Researcher: The binder covers a long, mostly helical face of tubulin-specific chaperone A from Gamasina, where charged side chains surround exposed leucine, valine and methionine.

The target reads: MSSKPDPRLRTIKIKSGTVNRLAKEVVAYQKESVREEERLAKMKSEGQEENRIKLQEKVILESQMMIPDCRKRLITAWEELEALLSSEKDLEENEDYISARKILDEAQPQLA

The starting design, a two-helix minibinder of 79 residues, reads: ERRRRRRNRFRRWRRRMRMIREIFRYMLDRGEGGDDEEIIEMYERGVERMFRMNAEEDEEEDEEEEEEEEEERRRRARR

In silico complex, binder last:
């Protein structure tokens, strides 16, 4: 049980939080895009007016545009955290270090 | 609390996009604000403004995070 904060562990926690947040944001944008595509399919099956369809198509495109930007930010944050963990291996048995490594592993599929 | 809301970029973006979508869907339904082509063009401009604003906010948040990390390093070095 540590009663004193270690500045290195605090930095690890901050950077792992950033990676975790960005990874969840990539997934959230992907889910939003899928929902808007489902909405478009329903609108077409209902025979909705052409300009309503056109607007919905632009909604989908804009939701998809967020994904590459968010992924770029995730890749940068992921690489920074990975480098930090590699340089601080003497902390590898600490709970915060282990949690950060788990976050890296869980976020890795979202880098592609 | 306000800092927490700013950190949740997806929720902020979803709220803003949902508001714009509802406004322009309403305008198309009612035929208000111009003809349909004008309404769709206004939607596109509103989204472009939101993308620009989001990029500025994300950059500010990234800089704030870097400043917090740098300040922590300086505290560590002074000890």
């Amino acid at each position: 049980m540590s009663s004193k904060p270690d500045p290195r562990l605090r930095t690890i926690k901050i950077k792992s939080g950033t990676v975790n947040r960005l990874a969840k944001e990539v997934v959230a944008y992907q889910k939003e895009s899928v929902r808007e595509e489902e909405r478009l399919a329903k609108m077409k099956s209902e025979g909705q007016e052409e300009n309503r369809i056109k607007l919905q198509e632009k909604v989908i495109l804009e939701s998809q545009m967020m994904i590459p930007d968010c992924r770029k930010r995730l890749i940068t944050a992921w690489e920074e955290l990975e480098a930090l963990l590699s340089s601080e291996k003497d902390l590898e048995e600490n709970e915060d270090y282990i949690s950060a490594r788990k976050i890296l592993d869980e976020a890795q599929p979202q880098l592609a | 609390e306000r800092r927490r809301r700013r950190r949740n970029r997806f929720r902020r973006w979803r709220r803003r996009m949902r508001m714009i979508r509802e406004i322009f869907r309403y305008m198309l339904d009612r035929g208000e604000g111009g003809d349909d082509e004008e309404i769709i063009e206004m939607y596109e401009r509103g989204v472009e403004r939101m993308f620009r604003m989001n990029a500025e906010e994300d950059e500010e948040e990234d800089e704030e995070e870097e400043e917090e990390e740098e300040e922590e390093r300086r505290r560590r070095a002074r000890r």

Modeller: All structures and shifts in binding here are computed, with no measurement to confirm them. Each step makes substitutions in the reference, the best binder so far.

Researcher: Is binding diminished with glutamine in place of Arg25?

Modeller: Yes, it is predicted to be. On helix 1, Arg25 forms a salt bridge with target Glu36 and hydrogen bonds with Gln56 and Arg52. Shorter, neutral glutamine presumably cannot keep them all, though its variant has no reliable pose.

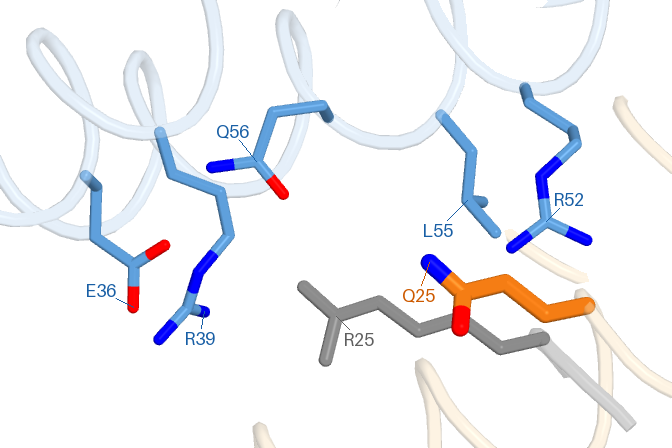
Glutamine (orange) in place of Arg25 (gray), with target residues including Glu36 and Gln56 in blue. Throughout, dashed lines are the polar contacts of just the one model drawn; the text counts only contacts that most of the models share.

Researcher: True or false: isoleucine in place of Arg21, with tyrosine in place of Glu69, binds less tightly.

Modeller: True, far less tightly in the prediction. Binder Arg21 pairs with target Glu32 and Glu36, while Glu69 on helix 2 rests against target Ile14. Losing those salt bridges may hurt, but the new pose is uncertain and neither substitution is isolated.

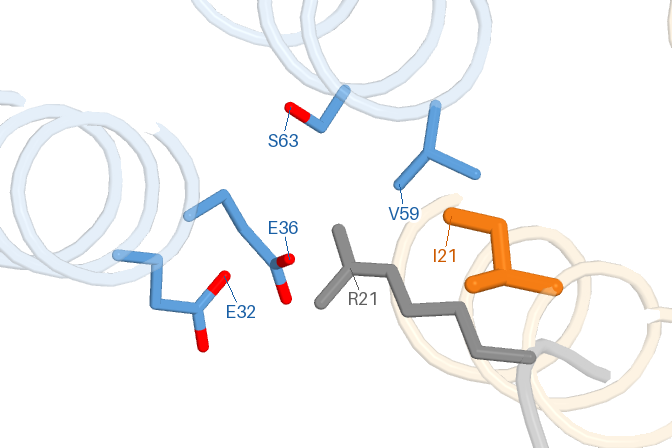
Isoleucine in place of Arg21, near target Glu32, Glu36 and Val59.

Researcher: What happens with asparagine in place of Phe51?

Modeller: Predicted binding gets weaker. This helix 2 ring lies against target Met66. A small polar amide probably suits that greasy neighbour poorly, although there is no dependable structure to show it.

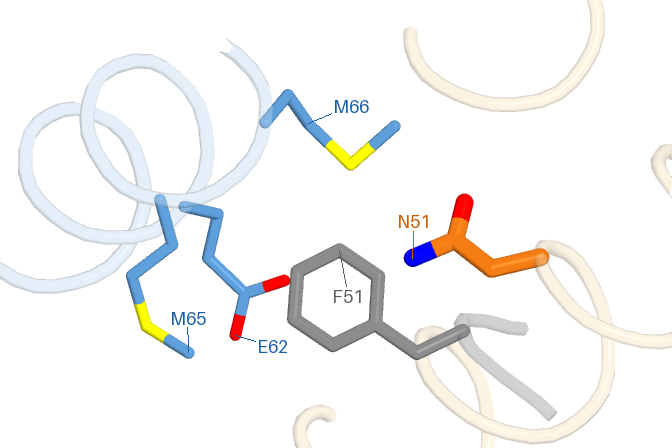
Asparagine in place of Phe51, near target Glu62, Met65 and Met66.

Researcher: With alanine in place of Asp36 and valine in place of Arg73, how well does it bind?

Modeller: Far better, by prediction, and both enter the reference. Alanine gives up a hydrogen bond to target Asn51 but still touches it, and removes a negative charge near target Glu49. Relieved repulsion is a plausible cause. Binder position 73 makes no lasting contact either way, yet valine's contribution cannot be excluded.

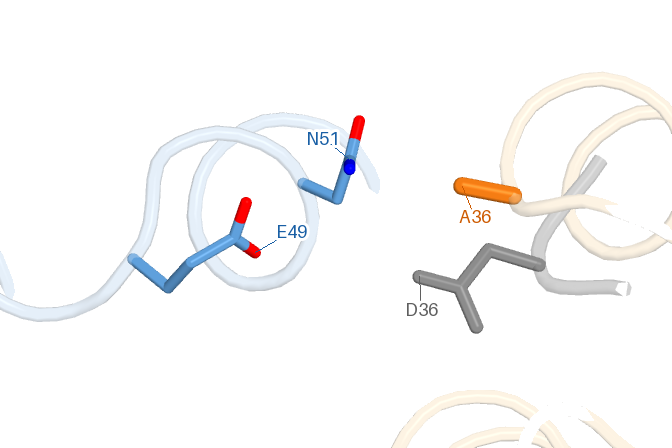
Alanine in place of Asp36, near target Glu49 and Asn51.

Researcher: Is binding diminished with lysine in place of Arg25, tryptophan in place of Leu28 and aspartate in place of Glu72?

Modeller: Yes, sharply, in the prediction. Besides Arg25's polar links, this alters the leucine lying against target Asn51, Arg52 and Leu55, and shortens the acid paired with target Arg10. Crowding or lost reach could be responsible, but the variant cannot be placed reliably.

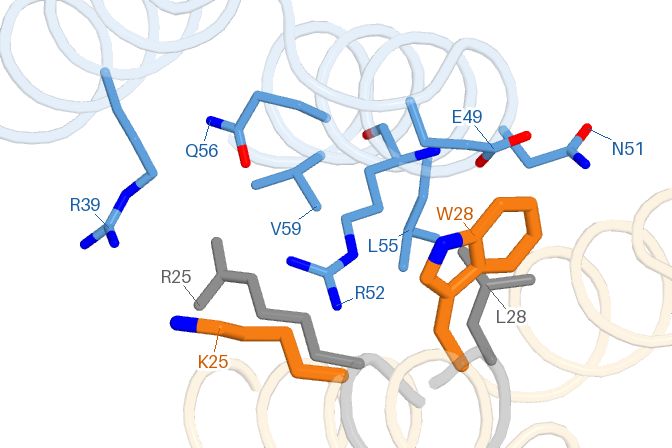
Lysine in place of Arg25 and tryptophan in place of Leu28, overlaid on the earlier pose near target Arg52 and Leu55.

Researcher: True or false: arginine in place of Met17 loosens binding.

Modeller: False; modelled binding is tighter, so the reference gains Arg17. Methionine only grazes target Glu62. Arginine reaches from helix 1 to form salt bridges with target Glu32 and Glu62 and lean on Met66, so both its charge and its length seem useful.

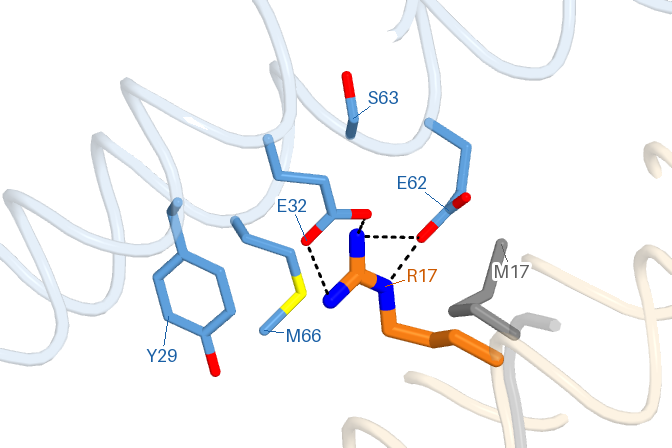
Arginine in place of Met17, near target Glu32, Glu62 and Met66.

Researcher: What if we go with alanine in place of Trp13 and tryptophan in place of Phe51?

Modeller: Predicted binding is roughly unchanged, and the reference stays. Alanine loses Trp13's hydrogen bond to target Tyr29 and its packing there and on Met66. Trp51 keeps target Met66 but loses Glu62 and Met65. The contacts don't explain why this costs so little.

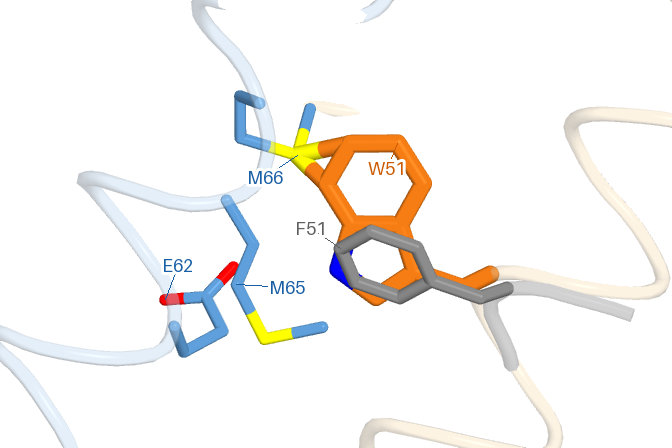
Tryptophan in place of Phe51, near target Glu62, Met65 and Met66.

Researcher: How well does it bind with histidine in place of Arg25 and asparagine in place of Phe51?

Modeller: Much less well, the prediction says. Histidine touches target Leu55 but loses the links to Glu36 and Gln56. Asparagine trades packing against target Met65 and Met66 for a hydrogen bond to Glu62, probably a poor exchange given its earlier showing alone.

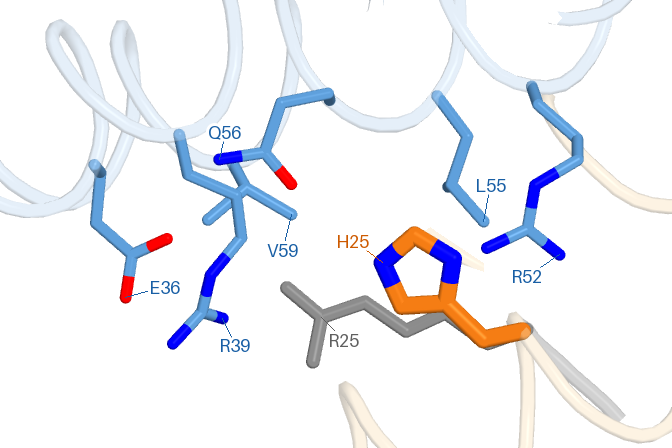
Histidine in place of Arg25, near target Glu36, Leu55 and Gln56.

Researcher: Is binding diminished by methionine in place of Phe10, serine in place of Arg25 and valine in place of Ile40?

Modeller: Yes, a large drop is predicted. Phe10 covers target Glu25 and Tyr29, Arg25 pairs with target Glu36, and Ile40 meets target Lys54, Leu55 and Lys58. Smaller side chains may loosen all three sites, though the resulting pose is unresolved.

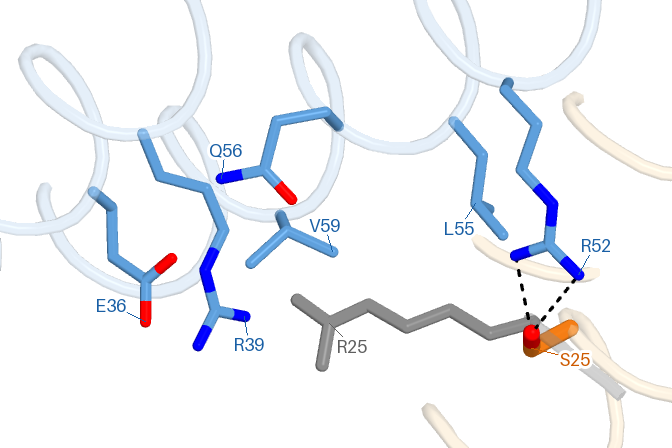
Serine in place of Arg25, near target Glu36, Arg39 and Gln56.

Researcher: True or false: glutamine in place of Asp29 weakens binding.

Modeller: False; computed binding is roughly equal, and the reference keeps aspartate. A salt bridge from helix 1 to target Arg52 becomes simple packing, suggesting that this charge pair adds little.

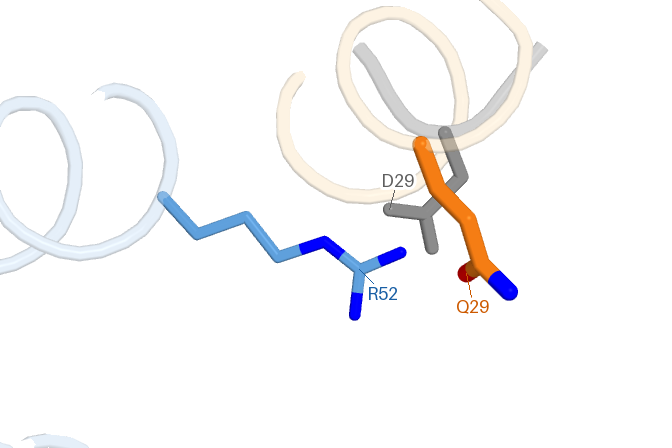
Glutamine in place of Asp29, beside target Arg52.

Researcher: What happens with phenylalanine in place of Arg25, methionine in place of Glu44 and arginine in place of Ala55?

Modeller: Predicted binding improves, and all three join the reference. Phe25 gives up arginine's polar links, but removes a positive charge near target Arg39 and nestles against Met43, Arg52, Leu55 and Gln56. On helix 2, Met44 still touches target Lys58, without the salt bridge. Arg55 pairs with target Asp69 and touches the like-charged Arg73, where alanine has no steady partner. Further along, binder Glu69 picks up target Thr11 and Ile14. The credit cannot be divided among the three.

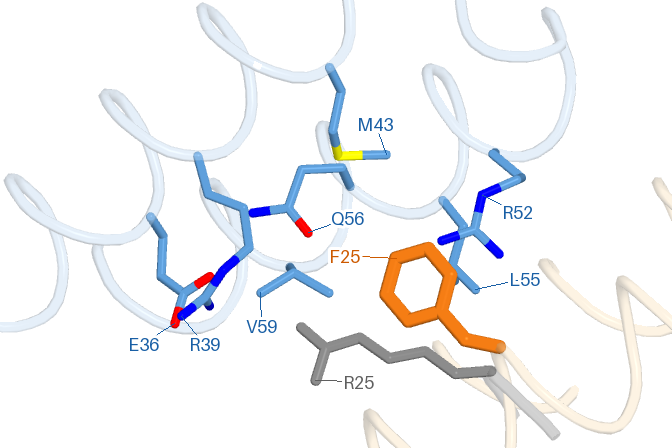
Phenylalanine in place of Arg25, near target Met43, Arg52, Leu55 and Gln56.

Researcher: With isoleucine in place of Arg6, isoleucine in place of Glu57 and phenylalanine in place of Arg76, how well does it bind?

Modeller: About as well as before, by prediction, so none is kept. Ile6 still touches target Arg21, without the like charge, position 57 stays out of contact, and Phe76 adds target Pro7 to Pro5. These peripheral changes seem to matter little together.

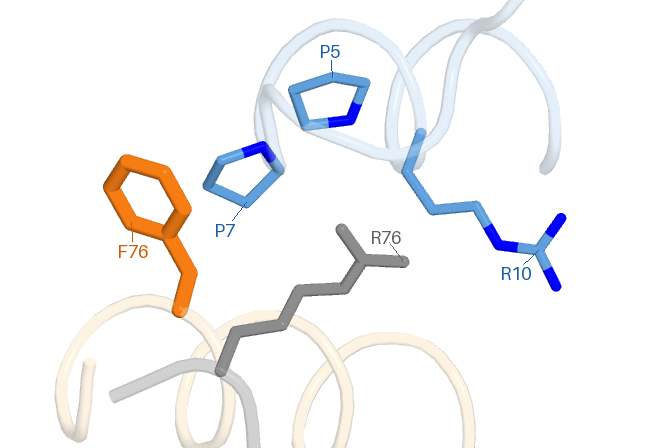
Phenylalanine in place of Arg76, near target Pro5, Pro7 and Arg10.

Researcher: Is binding diminished with methionine in place of Glu48?

Modeller: No, it is expected to stay level, leaving the reference unchanged. Glutamate has no steady partner, whereas methionine reaches from helix 2 to target Met65, perhaps burying too little surface to help.

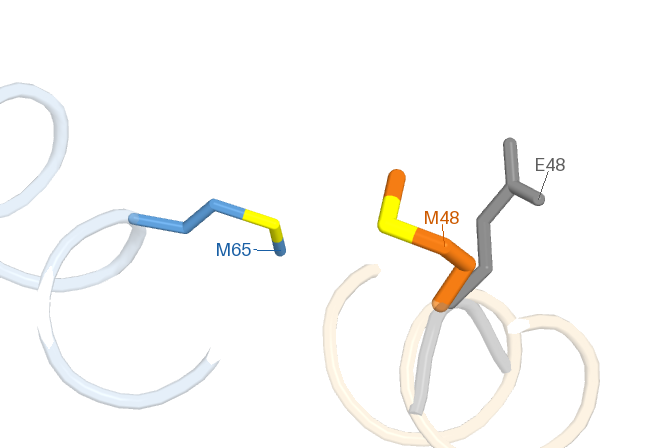
Methionine in place of Glu48, beside target Met65.

Researcher: True or false: valine in place of Asp58, with phenylalanine in place of Arg76, binds less tightly.

Modeller: False; modelled binding is about equal, and neither is adopted. Valine touches target Arg73 without aspartate's salt bridge, but binder Asp62 takes up that pairing, possibly compensating. Position 76 shifts from target Pro5 to Pro7.

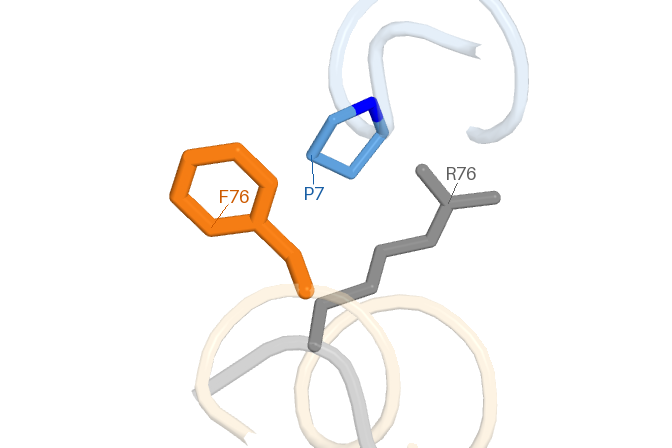
Phenylalanine in place of Arg76 near target Pro7, with the old binder overlaid on the new pose.

Researcher: What happens with valine in place of Phe25 and alanine in place of Phe51?

Modeller: Predicted binding gets much weaker. Val25 retains only target Arg52, losing Met43, Leu55 and Gln56. Ala51 keeps target Met66 but loses Asp69. Removing both rings probably leaves two patches underfilled, though their separate costs are unknown.

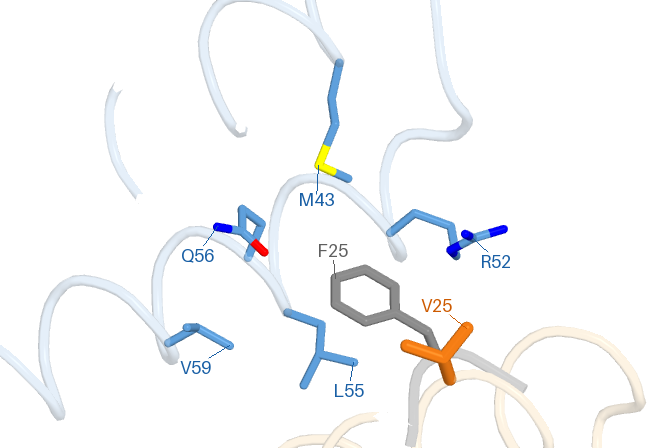
Valine in place of Phe25, near target Met43, Arg52 and Leu55.

Researcher: How well does it bind with serine in place of Ala36 and isoleucine in place of Arg76?

Modeller: It is predicted to match the reference, which stays. Serine adds a hydrogen bond to target Asn51, and isoleucine touches target Pro7 as well as Pro5. That fits the idea that being uncharged matters more at position 36 than hydrogen bonding does.

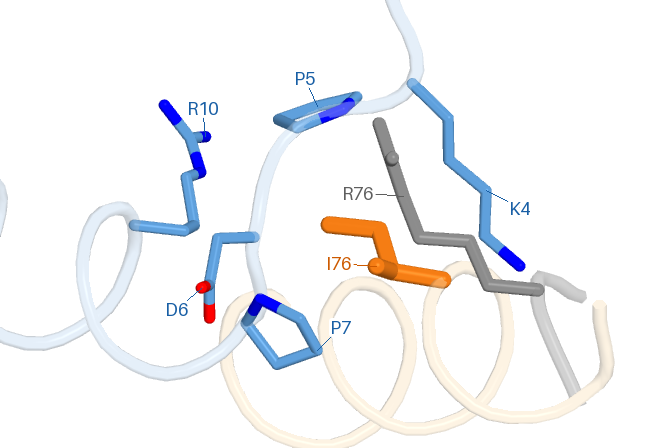
Isoleucine in place of Arg76, near target Pro5 and Pro7.

Researcher: Is binding diminished with valine in place of Phe25, serine in place of Leu28 and tryptophan in place of Arg76?

Modeller: Yes, greatly, according to the prediction. Phe25 and Leu28 both cover target Arg52 and Leu55, so shrinking them plausibly strips that patch. Without a trustworthy pose, tryptophan's effect on the contact with target Pro5 remains unknown.

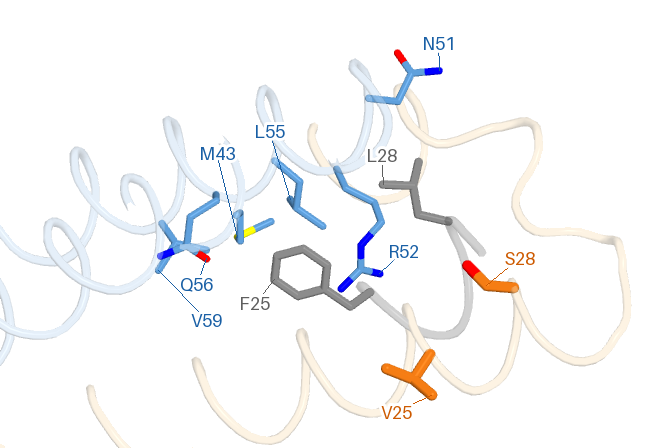
Valine in place of Phe25 and serine in place of Leu28, overlaid on the earlier pose near target Arg52 and Leu55.

Researcher: Which design comes out best overall?

Modeller: The one carrying Arg17, Phe25, Ala36, Met44, Arg55 and Val73. Its interface is confidently modelled, and its predicted binding is far better than the starting design's.

Its sequence is: ERRRRRRNRFRRWRRRRRMIREIFFYMLDRGEGGDAEEIIEMYMRGVERMFRMNREEDEEEDEEEEEEEEEEVRRRARR

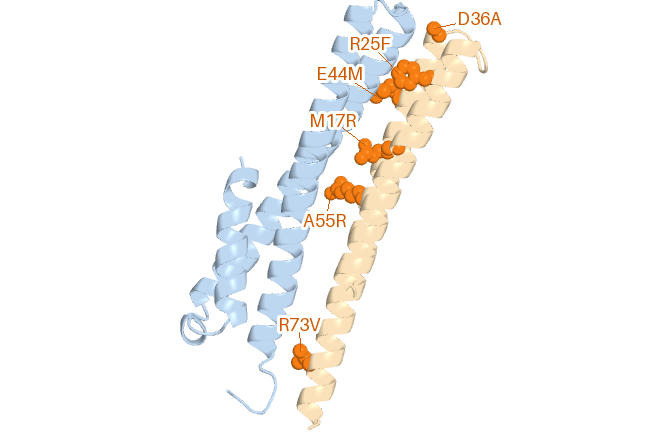
The final complex, with the target pale blue, the binder pale orange and substituted side chains as orange spheres.

Researcher: So what does this target want from a binder?

Modeller: The predictions favor long, positive side chains at binder positions 17 and 21, facing target Glu32, Glu36 and Glu62. They also favor substantial hydrophobic cover: binder Phe25, Leu28, Ile40 and Tyr43 around target Leu55, and an aromatic ring at binder position 51 over target Met66. Position 36 appears to suit something small and neutral, and Arg55 may help by reaching target Asp69, although many of these readings rest on combined substitutions.

They argue against an acid near target Glu49, asparagine at binder position 51, and shrinking position 25, where every variant with something other than arginine or phenylalanine fares worse. Extra hydrophobic contact with target Pro7 or Met65 brings no evident predicted gain.